Interviewer: A loop lysine stands out at this site on orotate phosphoribosyltransferase from Bradymonadales, with side chains from two nanobody loops gathered around it.

The target sequence is MSSLADLKELILRESVQFGEFTLASGQTSRIYIDIRKSSLHSEGAYLIGQCFWERIQSLCPEAKGVGGLTLGADPLVSATAISAHLDGKRFASIIVRKEAKAHGTQRQIEAPGFINPPDQVVAVDDVVTSGGSTLQAIRALREAGFQVKYALAVVDRNAGAKELLADHHVELHSLFSLDDLCK

The starting nanobody is QVQLVESGGGLVQPGGSLRLSCAASGFTFEYFGDLTLGWFRQAPGQGLEAVAAIDGDPGSTYYADSVKGRFTISRDNSKNTLYLQMNSLRAEDTAVYYCAAQSHSDYVEPGLFEYWGQGTLVTVSS

Here is the predicted structure of the unmutated complex.
Amino acid sequence: MSSLADLKELILRESVQFGEFTLASGQTSRIYIDIRKSSLHSEGAYLIGQCFWERIQSLCPEAKGVGGLTLGADPLVSATAISAHLDGKRFASIIVRKEAKAHGTQRQIEAPGFINPPDQVVAVDDVVTSGGSTLQAIRALREAGFQVKYALAVVDRNAGAKELLADHHVELHSLFSLDDLCK
Amino acid sequence: QVQLVESGGGLVQPGGSLRLSCAASGFTFEYFGDLTLGWFRQAPGQGLEAVAAIDGDPGSTYYADSVKGRFTISRDNSKNTLYLQMNSLRAEDTAVYYCAAQSHSDYVEPGLFEYWGQGTLVTVSS
């Protein structure tokens, strides 16, 4: 069985609670998800890195790195780059800051020196809902001159992110949907 | 440095109205793509209660049952400010009101909110 199956078990144990939870929409959700409980877990970081690296090799083998919005993406970008290194590939971890726009987009990006525009990178996030946070990371990466065609999330809550990102020419993939975690 | 600062609290008679404001600095609402903003309150000897939340502009809104129809949450991204219009105030609305923000989820659990104001006291008394 795959790293994906092992990751699902870990997420259900560490990151998911069933119950009644209030959302900002006023609706009640029967599932509470905090992926940080898995991504900051030693086994979880490893499994996410493996799963993201495998997916990147399938979707975008020419990618030179992953980038995402701090703080949720920080463990993800590091774990993915480590998996790439274990596979003999040099791969960048890119951190995108949340701070107000500064002069020039490179002030919002932290990256190793070997990655340069117009290198292709994949955007990452732990949980996507509307996709707004992920899109902000994509915009910052594009403003720095990188090409971004794909985004990866650990969980897609199916709340409009796929459509939003597609409108901006980014194809969103996820390791799990909300339905995957409910069954 | 990120700050949230509440204002507009004070003493008011039952049936009166107040408008709370929360000014943000050190970040802008526009840069948080999935920003959820909320008002929480704490009466003496009680825990935090979620009063209202909004997850966009215009966005979905949440109101506690105790305030529905009386309170209105709104945000003005151009002014980087969150509002709570409180009408038909009751003695049980007496509390310290806190502004809070998160960019990680749309749950209204207080433990998930990353940024908090210092609070503003609302006293409803005749």

How should we read the variants?

Designer: The structures, and every verdict on whether an edit strengthens, weakens or maintains binding, are computed rather than measured. Numbering runs sequentially along each chain, without an antibody scheme.

Interviewer: Take E109L. In CDR3, E109 only grazes the target's F21.

Designer: Predicted binding is improved, and this variant becomes the current lead. Leucine also just brushes F21, but binder G33 gains a backbone hydrogen bond to target Q136, and binder Y107 settles against target I31. A nonpolar side chain probably suits the aromatic neighbour better than a charge.

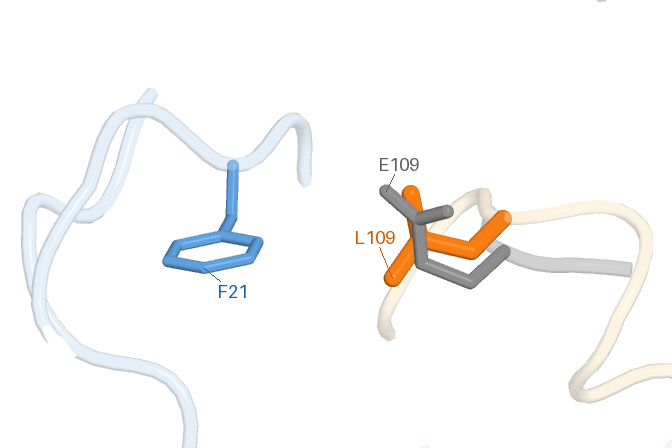
E109L beside target F21, with the old side chain gray, the new one orange and target residues blue. Throughout, dashed lines are the polar contacts of just the one model drawn; the text counts only contacts that most of the models share.

Interviewer: What about D55Y in CDR2, where the aspartate rests against target A24?

Designer: Predicted binding is essentially unchanged, so the edit is not kept. Tyrosine retains A24, reaches target T129 and S130, and hydrogen-bonds to S130, while binder T61 pairs its backbone with that of A24. Extra contacts need not bring an advantage.

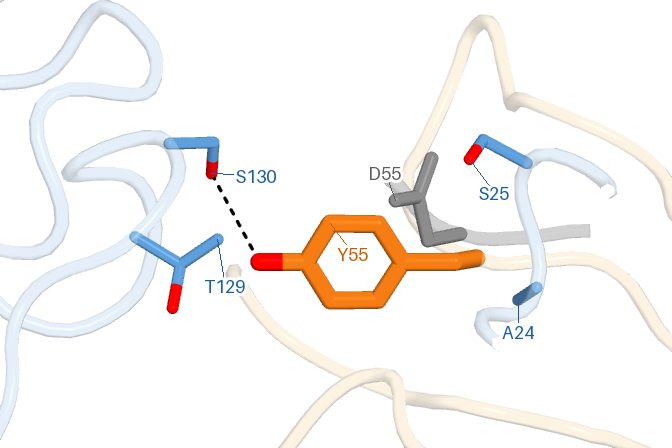
D55Y with target A24, S25, T129 and S130.

Interviewer: In CDR1, F32 lies against that loop lysine, target K98. What does F32Y do?

Designer: It scores about level with the current lead, which stays. Tyrosine leans on K98 too, and its hydroxyl apparently adds little.

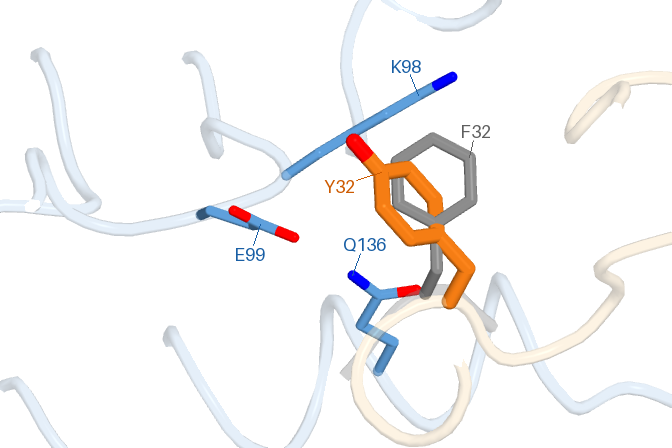
F32Y with target K98, E99 and Q136.

Interviewer: S103D and D106W come together in CDR3. S103 hydrogen-bonds to target K98, while D106 makes a salt bridge with target R157 and a backbone hydrogen bond with target A24.

Designer: The pair is far less likely to bind, by the model, and no reliable bound arrangement emerges. Tryptophan cannot form the salt bridge and may be too bulky, but this variant cannot separate the two edits.

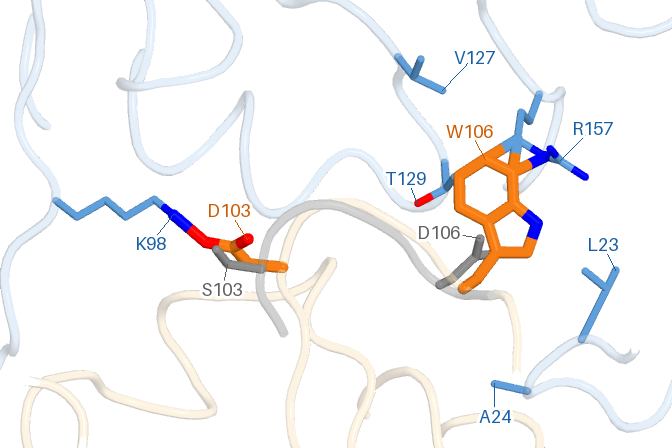
S103D and D106W with target L23, A24, K98, V127, T129 and R157.

Interviewer: And V108S? This CDR3 valine sits against target T22, L23 and A24, with a backbone hydrogen bond to T22.

Designer: Predicted binding is sharply reduced, and the nanobody cannot be placed with confidence. Serine could make the same backbone bond, so the likely loss is valine's nonpolar cover over that stretch.

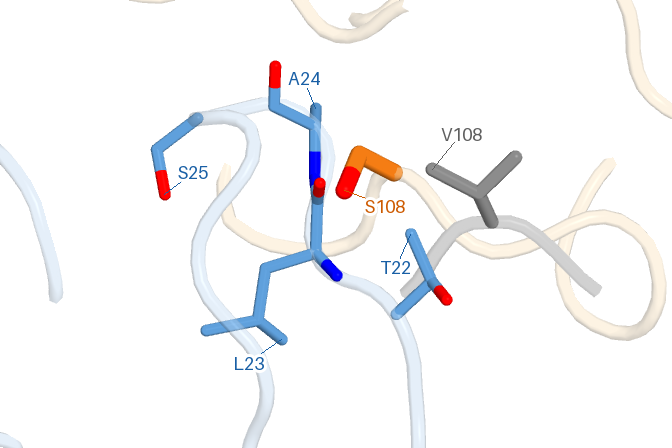
V108S laid onto the earlier design's pose, with target T22, L23, A24 and S25.

Interviewer: Suppose F32Y is paired with D106G, changing both the ring on target K98 and the aspartate that meets target A24 and R157.

Designer: That scores far below the current lead, with no dependable complex to inspect. Since F32Y alone is neutral, suspicion falls on the glycine.

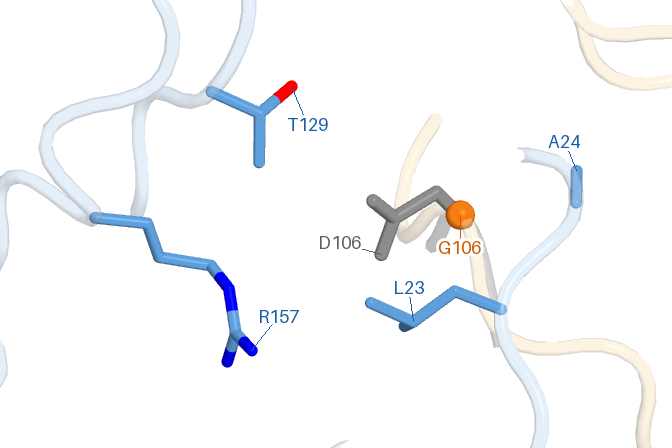
D106G with target L23, A24, T129 and R157.

Interviewer: Then what about D106G alone, at the same contact with target A24 and R157?

Designer: It too is predicted to diminish binding greatly, and its placement is uncertain. This edit is therefore enough for the loss. Glycine removes the carboxylate facing R157 and may also loosen the backbone that pairs with A24.

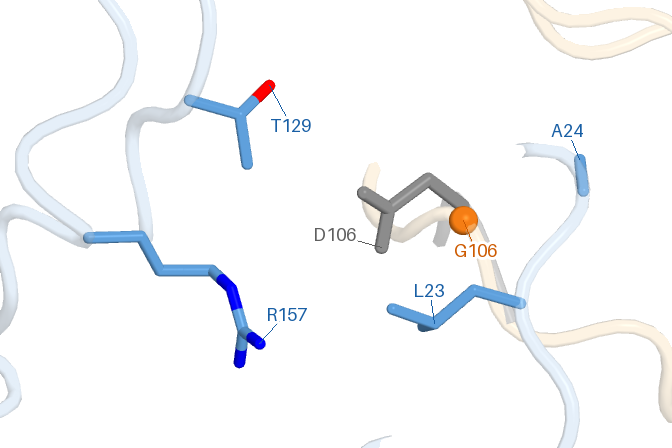
D106G as a single edit, with target L23, A24, T129 and R157.

Interviewer: T36 in CDR1 makes only glancing contact with target A24. How does T36F fare?

Designer: By the model, it is much less likely to bind. There is no trustworthy geometry to explain why, though a phenyl ring may simply not fit. A lightly touching residue does not necessarily have room around it.

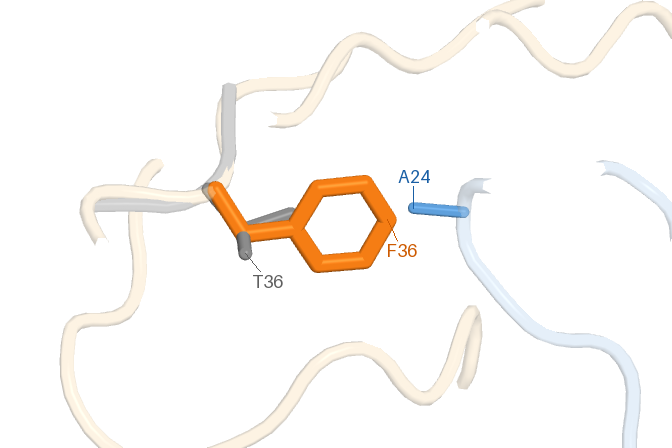
T36F beside target A24.

Interviewer: Now combine D55Y and S103D, where the old residues touch target A24 and hydrogen-bond to target K98, respectively.

Designer: Together they are predicted to boost binding, and both join L109 in the current lead. D103 forms a salt bridge with K98, and Y55 again reaches target T129 and S130. Binder T61 gains its backbone bond to A24, while binder A53 loses touch with that residue. As D55Y alone is neutral, the new charge pair probably makes the difference, at least alongside Y55.

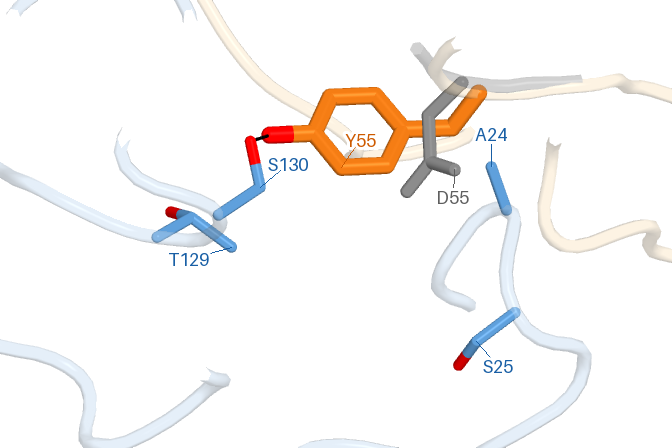
D55Y with target A24, S25, T129 and S130.

Interviewer: What happens with Y107K? This CDR3 tyrosine nestles among target F21, L23 and Y32, and hydrogen-bonds to the backbone of target I31 and I33.

Designer: Predicted binding is greatly reduced, and no convincing pose remains. Lysine presumably puts a charge among nonpolar groups while replacing neither the ring's broad face nor its well-placed hydroxyl.

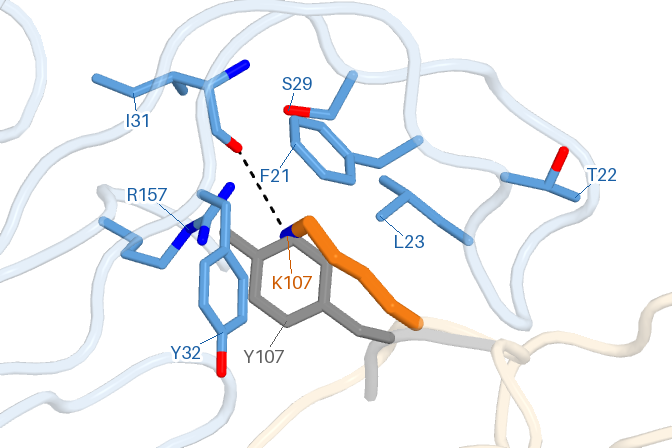
Y107K with target F21, T22, L23, S29, I31, Y32 and R157.

Interviewer: And L109P, at the leucine that skims target F21?

Designer: It scores below the current lead. Proline grazes target T22 instead, binder Y62 loses contact with target G26, and binder F32 picks up target L69. Proline's constrained backbone may shift how CDR3 sits.

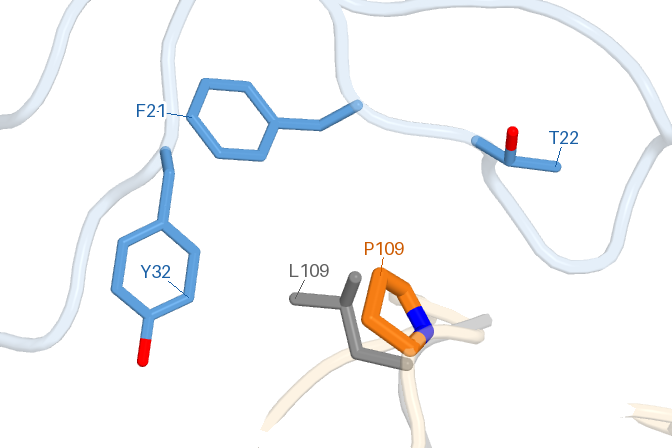
L109P with target F21, T22 and Y32.

Interviewer: Binder Y55 now lies across target A24, T129 and S130, hydrogen-bonding to the serine. What about Y55H?

Designer: Predicted binding is about the same, and tyrosine stays. Histidine keeps only the A24 contact. As with the aspartate comparison, reaching T129 and S130 seems to contribute little.

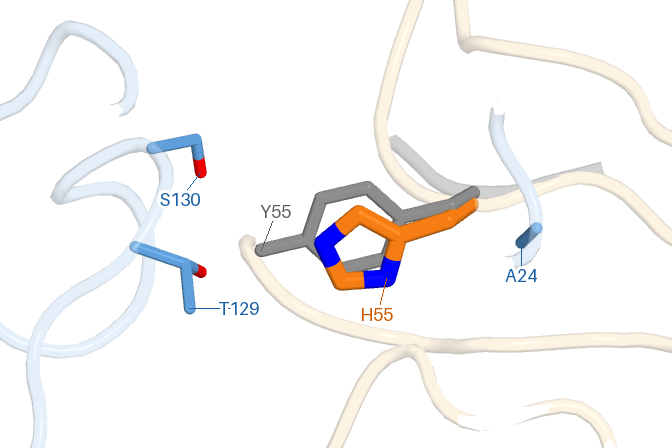
Y55H with target A24, T129 and S130.

Interviewer: L109E puts the starting glutamate back where leucine lightly meets target F21.

Designer: That variant scores far below the current lead. Glutamate brushes target F21 and T22, binder Y31 and G33 lose their backbone bonds to target Q136, and binder Y55 no longer rests on target S130. An unfavourable charge here may disturb the seating of the other loops.

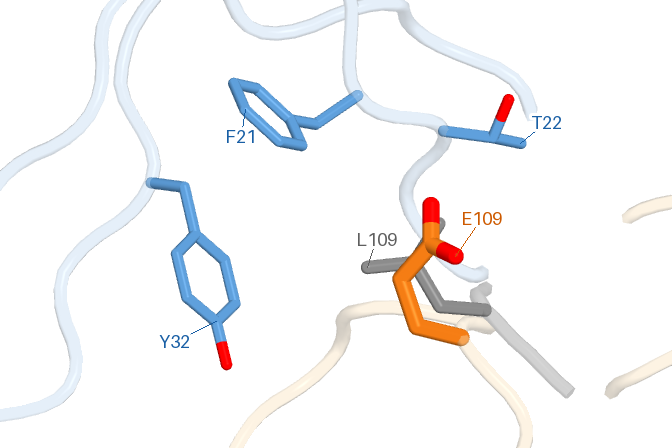
L109E with target F21, T22 and Y32.

Interviewer: How about F32R, replacing the CDR1 ring that lies on target K98?

Designer: Predicted binding is improved, so R32 enters the current lead. Arginine still lies against K98, bringing two positive charges close, and binder H104 loses its packing against target R36. These contacts do not explain the gain.

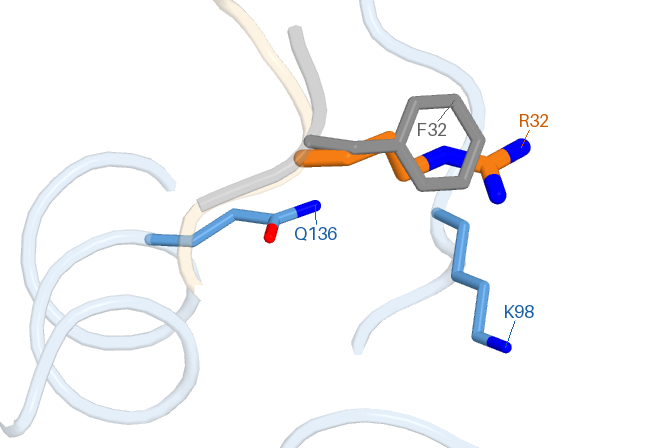
F32R with target K98 and Q136.

Interviewer: Consider D103Y with V108L. D103 touches target K98 and forms a salt bridge with it, while V108 covers target T22 through A24.

Designer: This pair is less likely to bind, by the model, and neither edit is kept. Y103 touches K98 without the charge pairing, while L108 preserves valine's contacts. Binder R32 leaves K98 to hydrogen-bond with target Q136, and binder Y55 switches its hydrogen bond from target S130 to T129. The lost salt bridge is a plausible cause, but leucine's extra bulk cannot be excluded.

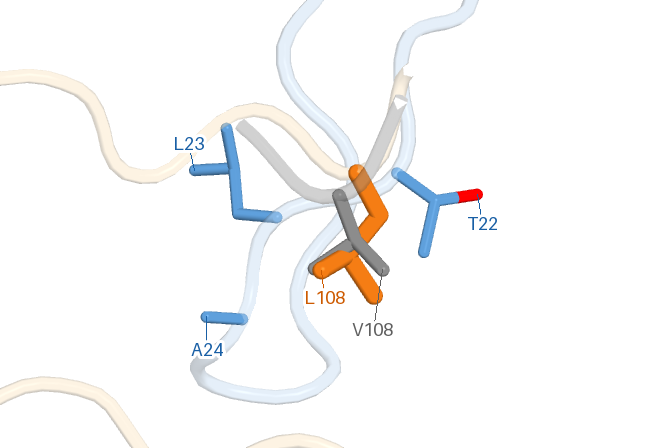
V108L with target T22, L23 and A24.

Interviewer: What of Y107T? In the current lead, the tyrosine contacts target F21, L23 and Y32 and hydrogen-bonds to the backbone of target I31.

Designer: It is predicted to diminish binding severely. Threonine still touches F21 and Y32 but loses L23 and the I31 bond. CDR1 shifts too: D34 trades contacts around target S130, G132 and S133 for target L69 and a salt bridge with K98, and binder T28 hydrogen-bonds to target E99. Threonine is probably too short to fill the tyrosine's space.

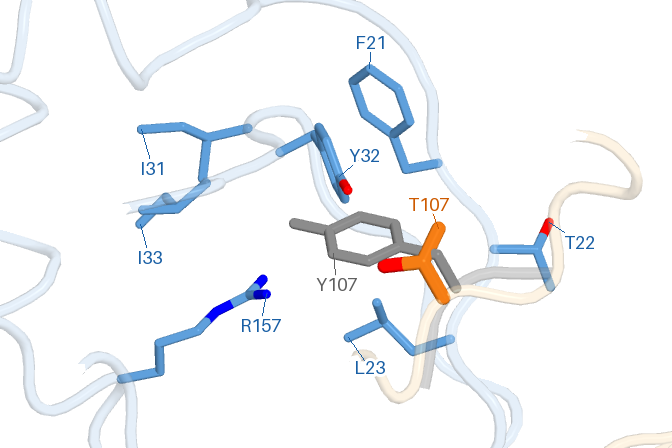
Y107T with target F21, T22, L23, I31, Y32, I33 and R157.

Interviewer: Which design ranks highest overall?

Designer: The one carrying F32R, D55Y, S103D and E109L. It scores far above the start, and its predicted interface is moderately confident.

Its sequence is QVQLVESGGGLVQPGGSLRLSCAASGFTFEYRGDLTLGWFRQAPGQGLEAVAAIYGDPGSTYYADSVKGRFTISRDNSKNTLYLQMNSLRAEDTAVYYCAAQDHSDYVLPGLFEYWGQGTLVTVSS

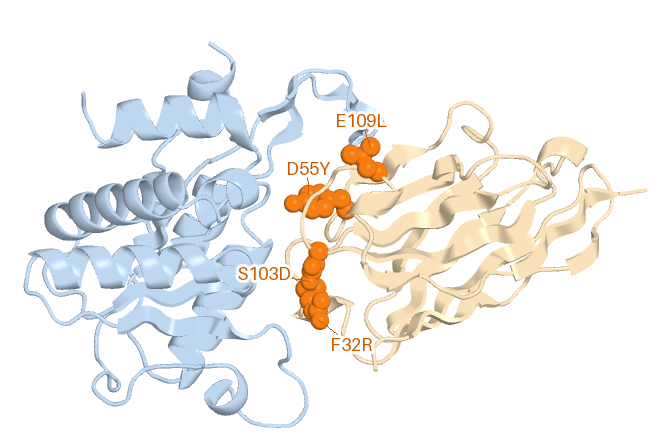
The whole final complex, with the target pale blue, the binder pale orange and side chains that differ from the start as orange spheres.

Interviewer: So what does this target want from a binder?

Designer: The predictions favor an interface carried by CDR3: aspartate at 106 facing target R157, tyrosine at 107 among target F21, L23 and Y32, and a nonpolar valine at 108 along target T22 through A24. They also prefer leucine at 109 and probably aspartate at 103, opposite target K98.

Binder position 55 is tolerant, and position 32 does best with arginine, for unclear reasons. Binder D34 and Y62 supply further contacts, though no variant tests them. The predictions argue against removing the acid at 106, putting lysine or a short side chain at 107, serine at 108, glutamate or proline at 109, or a bulky ring at 36.